Biochemist: Which surface of the target, a bacterial thioesterase, does this 94-residue minibinder cover?

The target sequence is: MSAPRHTDDASRTPQPAQPRQAGQAGQAGQLPVLNYLKRQLDGTLRGDETIHMRYPTAISQFLGFHIMEVGEALAVVELCTHTDIHGNQQGTVHGGLLCELADAAIGTAHSTLMADGETFTTIDLKATFLRPVWEARLLAHAWATHRGRTVSHYQCDIKREDGKVVARVDSAVMTLRGDSARGR

The starting binder is: GKILSQTMDGPGVEVIVEAAGRHYVINIVMRKEGNQYRVQVFVFRYDPEIDDSDDTAIYETKAFYVKGTLDEVAEKGLEAAEVALDKAIAIEAQ

Backbone model:
């Protein structure tokens, strides 16, 4: 089966489509999430390489979240804050935005463990806000503290460029399989 | 100074140290950029009784770039942290 259409740089190598039946699992050119994200980050992703999940997600793209690093059950996501965009009533960055940033980092980290046909949903998310934020480059460092077959636990520290932690987030995430994963 | 703790935290290292009758926390910030890491070291006055530091660094290095494994980059960051701590102590002695 030749590669379907792809877009990565100014140039693609289209391949003739070869008849084959898509199976229940992945398709030709479909990568494990971790491999795909690493290649996307280091610029080696080929145009015919695909993933069964959307990255960047629509909300991350809208809010300006950028994946900076991924590893097995690990991710670092960036947000550059501006008070005229992200501010609350007192002019500091809204805590809910920091929650979304942490959730994006945790979701990215957990997605690196997902096989074809698996997806996940957040069970809970608890944030502790330690320092106010105005204009800053924030890095959300997410990693698994416990990896279960169905429920996994994550921590995420949101840090300033000088390493000071502005928020800490704990979350439990449920892996979904089979019919539970279909439609998400 | 005497290192009281040293923790890898994502792509970064936190060192808590006692030196010159005071406590400091040193944040070695390591950020992957392409095939290398941007490293910058920040030194803060640390208060062990509340497990927290001042909001503003006493001293920060200029950013520098290191190629290597994460462990190799962290070792270069630790070398820079020794110098940065000495500078922070000197600033506080004035």
């Amino acid at each position: 089966m030749s590669a379907p259409r792809h877009t990565d740089d100014a140039s693609r190598t289209p391949q003739p489509a070869q008849p084959r039946q898509a199976g229940q699992a992945g398709q030709a050119g479909q990568l494990p999430v971790l491999n795909y994200l690493k290649r996307q980050l280091d610029g080696t992703l080929r145009g015919d390489e695909t993933i069964h999940m959307r990255y960047p997600t629509a909300i991350s793209q809208f809010l300006g979240f950028h994946i900076m690093e991924v590893g097995e059950a690990l991710a670092v996501v960036e947000l550059c804050t501006h008070t005229d965009i992200h501010g609350n009533q007192q002019g500091t960055v809204h805590g809910g935005l920091l929650c979304e940033l942490a959730d994006a980092a945790i979701g990215t980290a957990h997605s690196t463990l997902m096989a074809d046909g698996e997806t996940f949903t957040t069970i809970d998310l608890k944030a502790t806000f330690l320092r106010p934020v105005w204009e800053a480059r924030l890095l959300a460092h997410a990693w698994a503290t416990h990896r279960g077959r169905t429920v996994s636990h994550y921590q995420c520290d949101i840090k300033r460029e000088d390493g000071k932690v502005v928020a800490r987030v704990d979350s439990a995430v449920m892996t979904l399989r089979g019919d539970s994963a279909r439609g998400r | 100074g005497k290192i009281l703790s040293q923790t890898m935290d994502g792509p970064g290292v936190e060192v808590i140290v006692e030196a010159a009758g005071r406590h400091y926390v040193i944040n070695i910030v390591m950020r992957k950029e392409g095939n290398q890491y941007r490293v910058q070291v920040f030194v803060f006055r640390y208060d062990p009784e509340i497990d927290d530091s001042d909001d503003t660094a006493i001293y920060e290095t200029k950013a520098f770039y290191v190629k290597g494994t994460l462990d190799e980059v962290a070792e270069k960051g630790l070398e820079a942290a020794e110098v940065a701590l000495d500078k922070a102590i000197a600033i506080e002695a004035q």

Structural biologist: It covers several strands and the loop from target Arg160 to Asp162, a patch rich in charged side chains. All structures and binding outcomes here are computed, with no measurements behind them. Each round mutates the template, meaning the best design so far.

Biochemist: What happens on changing binder aspartate 55 to tyrosine?

Structural biologist: Asp55, in a loop, makes a salt bridge and a backbone hydrogen bond with target Arg160. The variant is predicted to bind far worse. No reliable complex emerges, perhaps because tyrosine removes the charge that pairs with arginine.

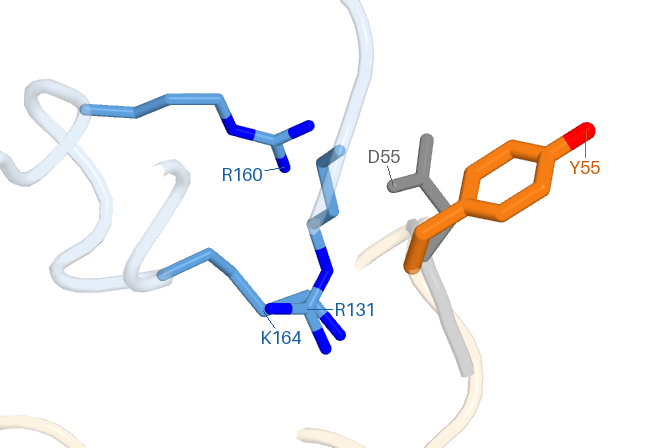
Aspartate 55 to tyrosine, overlaid on the template pose, with the old side chain gray, the new one orange, and target Arg131, Arg160 and Lys164 blue. The close-ups each come from a single predicted structure, whose polar contacts are dashed; the discussion ignores those that don't recur across predictions.

Biochemist: And aspartate 9 to asparagine, together with arginine 31 to glutamate?

Structural biologist: Both strand residues face mixed charges: Asp9 pairs with target Lys159 but lies near Asp157, while Arg31 pairs with target Glu161 but lies near Arg137. The predicted effect is positive, and this becomes the template. Asn9 rests against target Trp143, hydrogen-bonds to Asp157 and makes a backbone hydrogen bond with Lys159. Glu31 bridges to target Arg137, and binder Lys32 now meets target Glu69. Relief of repulsion probably helps, though neither mutation alone can be credited.

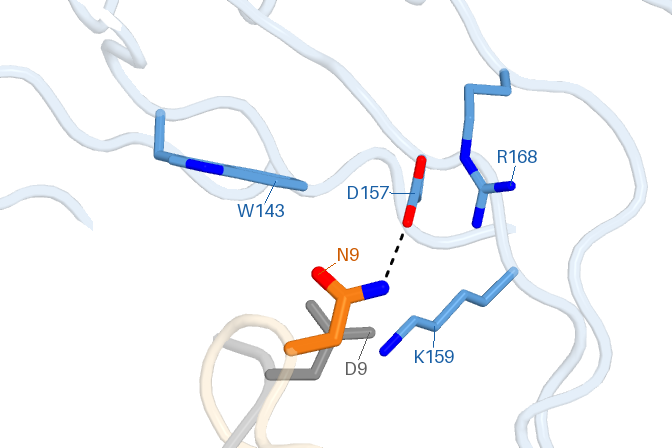
Aspartate 9 to asparagine, with target Trp143, Asp157 and Lys159.

Biochemist: What about phenylalanine 42 to threonine?

Structural biologist: Phe42, on the fourth strand, lies against target Glu161 and Asp162. By the model, binding becomes much less likely. The binder cannot be placed with confidence; threonine may be too small to cover that loop.

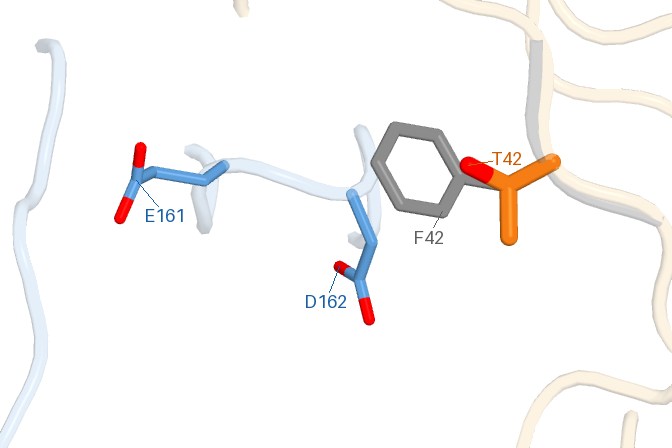
Phenylalanine 42 to threonine on the template pose, with target Glu161 and Asp162.

Biochemist: How does phenylalanine 44 to aspartate fare?

Structural biologist: Phe44, on the same strand, contacts target Asp162 and Lys164. This variant is predicted to bind worse. Asp44 gains a salt bridge to Lys164, but the binder shifts: its Ser53 and Asp54 lose hydrogen bonds to that lysine, and Asn9 leaves target Trp143. A charge pair apparently cannot replace the ring's packing.

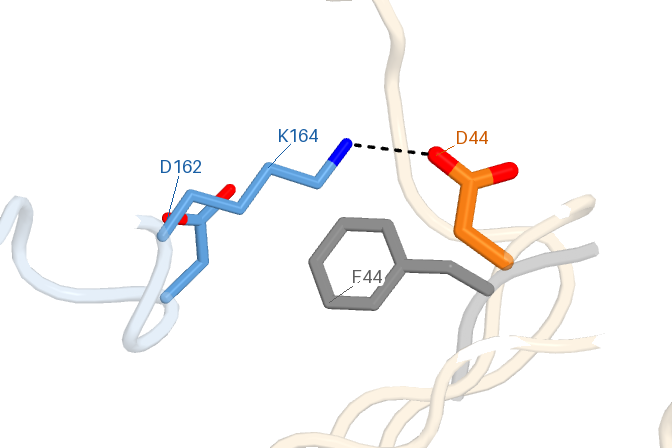
Phenylalanine 44 to aspartate, with target Asp162 and Lys164.

Biochemist: And phenylalanine 44 to glutamate?

Structural biologist: That replaces the same ring over target Asp162 and Lys164. The predicted effect is strongly negative, with no dependable binding arrangement. Both acids probably sacrifice packing while bringing negative charge near Asp162.

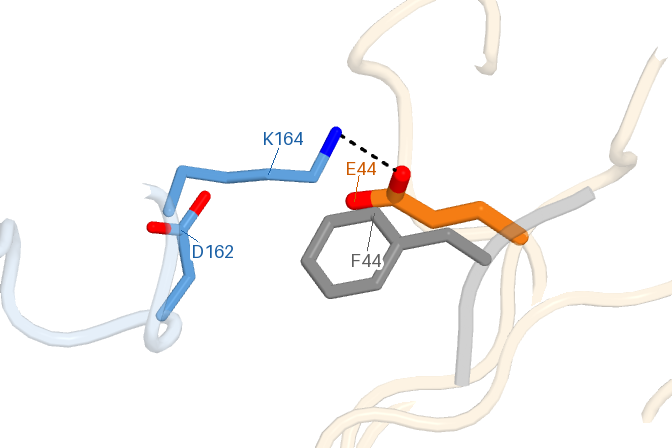
Phenylalanine 44 to glutamate, with target Asp162 and Lys164.

Biochemist: What does asparagine 9 to tyrosine do?

Structural biologist: Asn9 touches target Trp143, Asp157 and Lys159. Predicted binding is essentially unchanged, so the template keeps asparagine. Tyr9 makes no lasting contact, which suggests the asparagine's interactions contribute little.

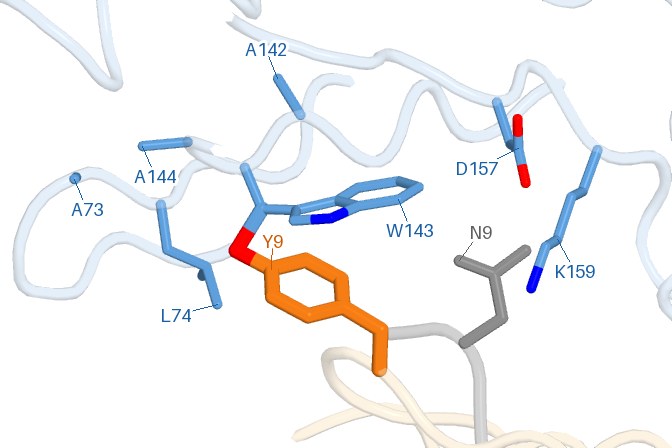
Asparagine 9 to tyrosine, with target residues including Trp143, Asp157 and Lys159.

Biochemist: Suppose we change aspartate 55 to threonine?

Structural biologist: Asp55 is the partner of target Arg160. This variant is far less likely to bind, by the model, and has no trustworthy pose. Since small and large neutral replacements both suffer, lost charge seems the likelier cause than size.

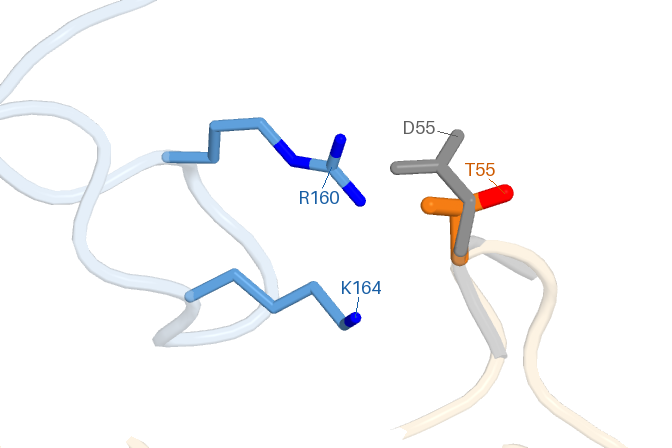
Aspartate 55 to threonine on the template pose, with target Arg160 and Lys164.

Biochemist: What of the round combining valine 29 to alanine and serine 53 to valine?

Structural biologist: Val29, on the third strand, sits against target Asp162; Ser53, on the fifth, hydrogen-bonds to target Lys164. The pair is predicted to bind much worse. No convincing complex forms, and lost packing, the missing hydroxyl or both could be responsible.

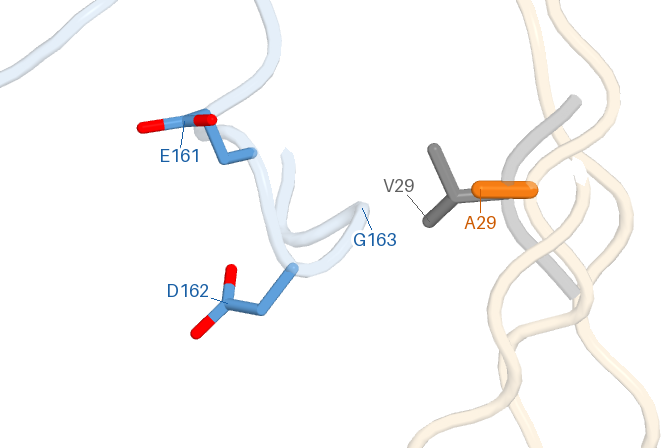
Valine 29 to alanine on the template pose, with target Glu161, Asp162 and Gly163.

Biochemist: And valine 29 to arginine alone?

Structural biologist: Val29 meets the target's acidic loop at Asp162. The predicted effect is sharply negative, leaving the binder's placement uncertain. Despite its complementary charge, arginine may be too bulky here.

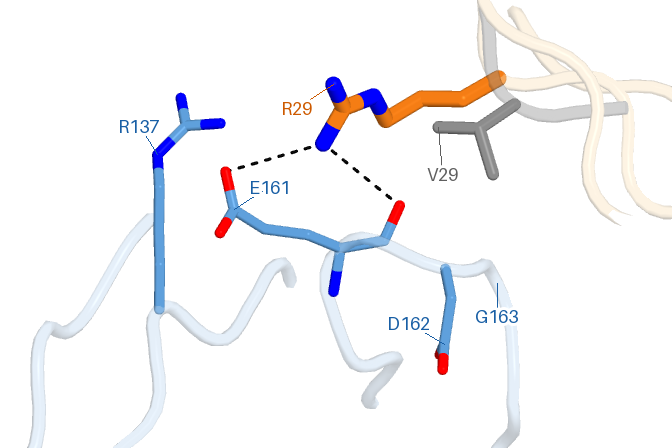
Valine 29 to arginine, with target Arg137, Glu161 and Asp162.

Biochemist: How about isoleucine 50 to aspartate?

Structural biologist: Ile50 lies in a loop without consistent target contact. The model makes binding far less likely and finds no reliable pose. The contacts don't explain this result.

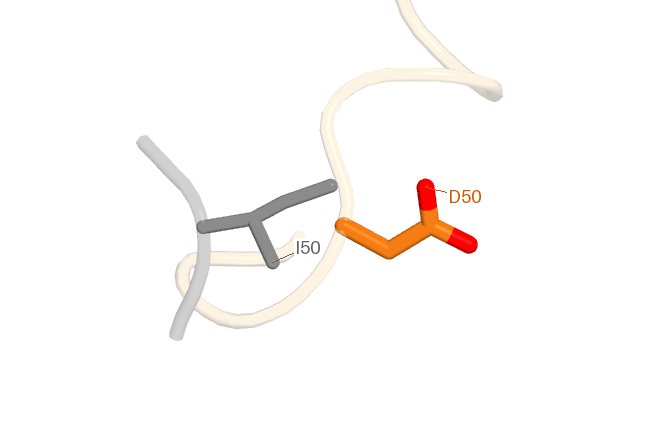
Isoleucine 50 to aspartate on the template pose, with no target residue near enough to draw.

Biochemist: What follows from tyrosine 37 to arginine?

Structural biologist: Tyr37, on the fourth strand, only grazes target Glu69. The variant is predicted to bind better and becomes the template. Arg37 forms a salt bridge with Glu69, the likely source of the gain. Binder Pro11 also reaches target Val76, while Asn9 loses its hydrogen bond to target Asp157.

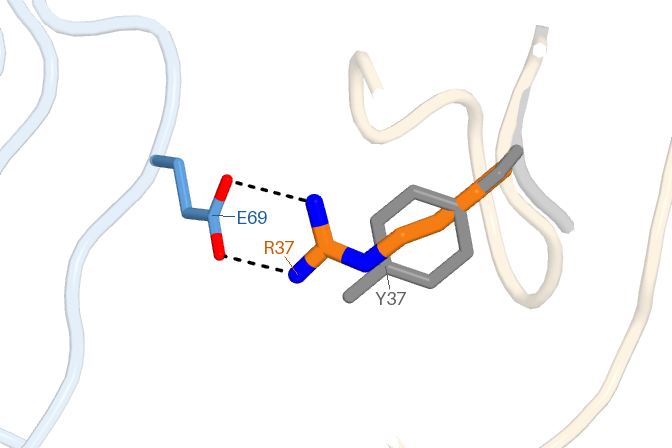
Tyrosine 37 to arginine, with target Glu69.

Biochemist: And arginine 37 to lysine?

Structural biologist: Arg37 pairs with target Glu69. The predicted effect is negative. Lysine keeps the salt bridge, so the contacts give no clear reason; arginine's broader charged group may fit the carboxylate better.

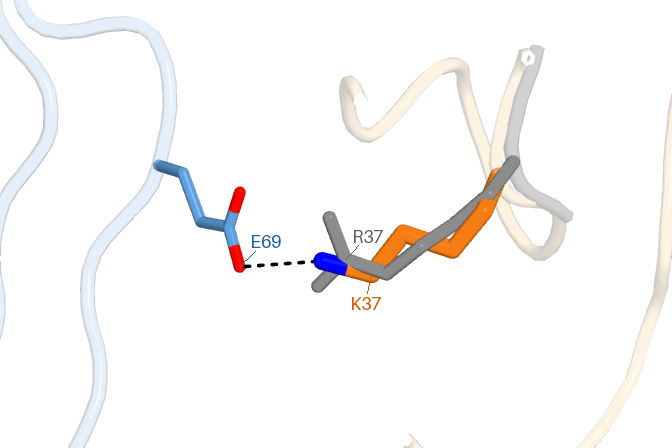
Arginine 37 to lysine, with target Glu69.

Biochemist: What does serine 53 to glutamine change?

Structural biologist: Ser53 hydrogen-bonds to target Lys164. With glutamine, the design is predicted to bind worse. Gln53 finds no stable partner, binder Asp52 loses its bridge to target Arg131, and Asp54 loses its backbone hydrogen bond with Lys164. New links from Asn9 to target Asp157 and from Asp55 to Lys164 apparently don't compensate. The longer side chain may unsettle this segment.

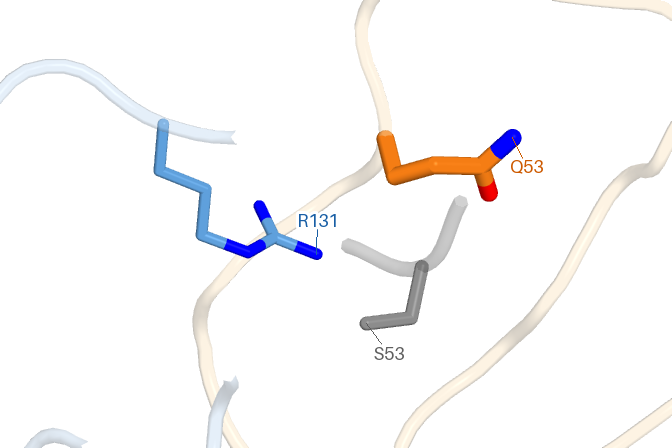
Serine 53 to glutamine, with the template overlaid on the new pose beside target Arg131.

Biochemist: And asparagine 27 to serine with aspartate 52 to glutamate?

Structural biologist: Asn27, on the third strand, hydrogen-bonds to the backbone of target Asp162 and touches Gly163. Asp52, on the fifth, pairs with target Arg131. Binding is much less likely, by the model. Both polar interactions survive, but the Gly163 contact goes. That hardly explains so large a drop, and neither mutation can be singled out.

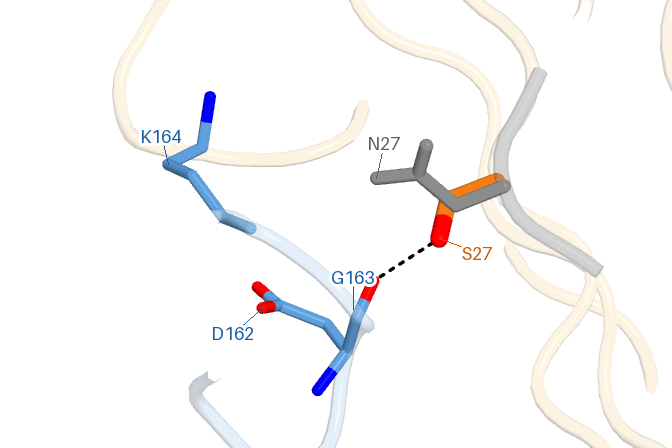
Asparagine 27 to serine, with target Asp162, Gly163 and Lys164.

Biochemist: How does proline 11 to leucine turn out?

Structural biologist: Pro11, in a loop, rests on target Val76 and His141. The predicted effect is positive, and leucine joins the template. It nestles against target Glu69, Leu74 and Val76 and makes a backbone hydrogen bond with His141. Wider hydrophobic contact probably helps, as may the backbone NH that proline lacks.

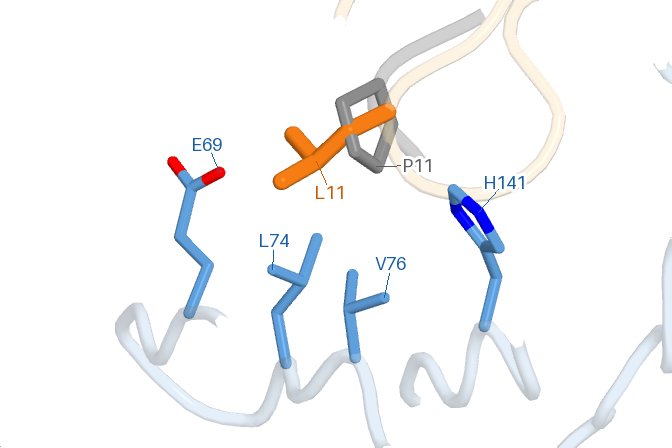
Proline 11 to leucine, with target Glu69, Leu74, Val76 and His141.

Biochemist: What about arginine 37 to methionine plus phenylalanine 42 to asparagine?

Structural biologist: Arg37 bridges to target Glu69, and Phe42 covers target Asp162. The variant is predicted to bind far worse, with no credible placement. Losing the charge and the ring could both matter, but this round doesn't separate them.

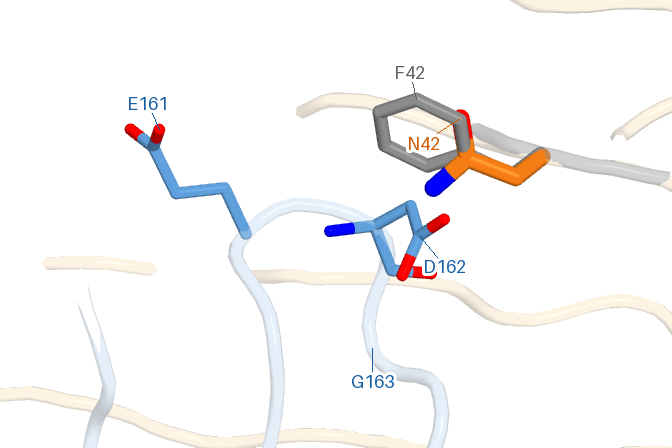
Phenylalanine 42 to asparagine on the template pose, with target Glu161, Asp162 and Gly163.

Biochemist: And glutamate 31 to valine?

Structural biologist: Glu31 pairs with target Arg137. By the model, the variant is less likely to bind. Val31 touches target Leu139 instead, Leu11 loses its hydrogen bond with target His141, and binder Ser53 and Asp55 lose links to target Arg131. The charge pair seems more useful than the hydrophobic contact.

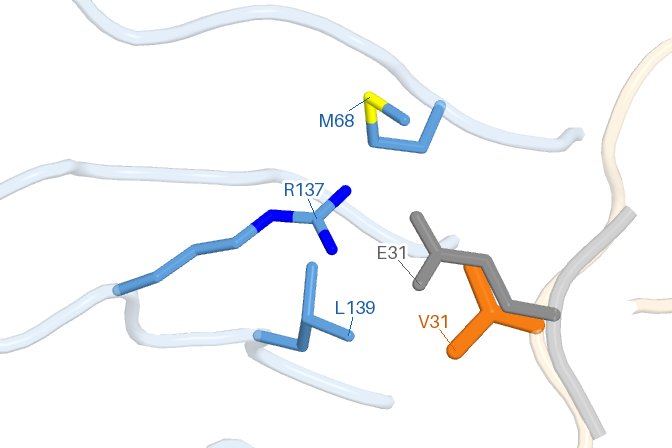
Glutamate 31 to valine, with target Met68, Arg137 and Leu139.

Biochemist: Which design comes out best overall?

Structural biologist: The one carrying Asn9, Leu11, Glu31 and Arg37, which is predicted to bind far better than the start, with a confidently modelled interface.

Its sequence is: GKILSQTMNGLGVEVIVEAAGRHYVINIVMEKEGNQRRVQVFVFRYDPEIDDSDDTAIYETKAFYVKGTLDEVAEKGLEAAEVALDKAIAIEAQ

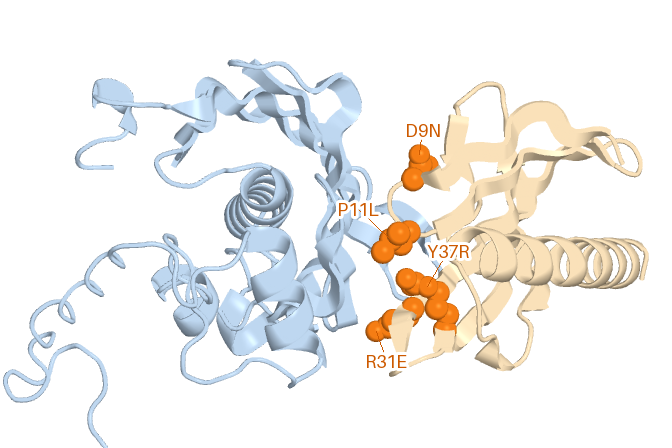
The final complex, with the target pale blue, the binder pale orange and side chains differing from the start as orange spheres.

Biochemist: So what does this target want from a binder?

Structural biologist: The predictions favor matched charges: binder Asp55 for target Arg160, Glu31 for target Arg137, and arginine rather than lysine at binder position 37 for target Glu69. They also favor hydrophobic packing, with Leu11 on target Leu74 and Val76, and Val29, Phe42 and Phe44 around target Asp162. Small, polar Ser53 suits target Lys164, while binder position 9 accepts asparagine or tyrosine.

They disfavor trading the binder's interface phenylalanines for polar residues, neutralizing Asp55, or introducing arginine at 29 or aspartate at 50. Binder Asn27 and Asp52 also look worth keeping, although the evidence covers them only as a pair.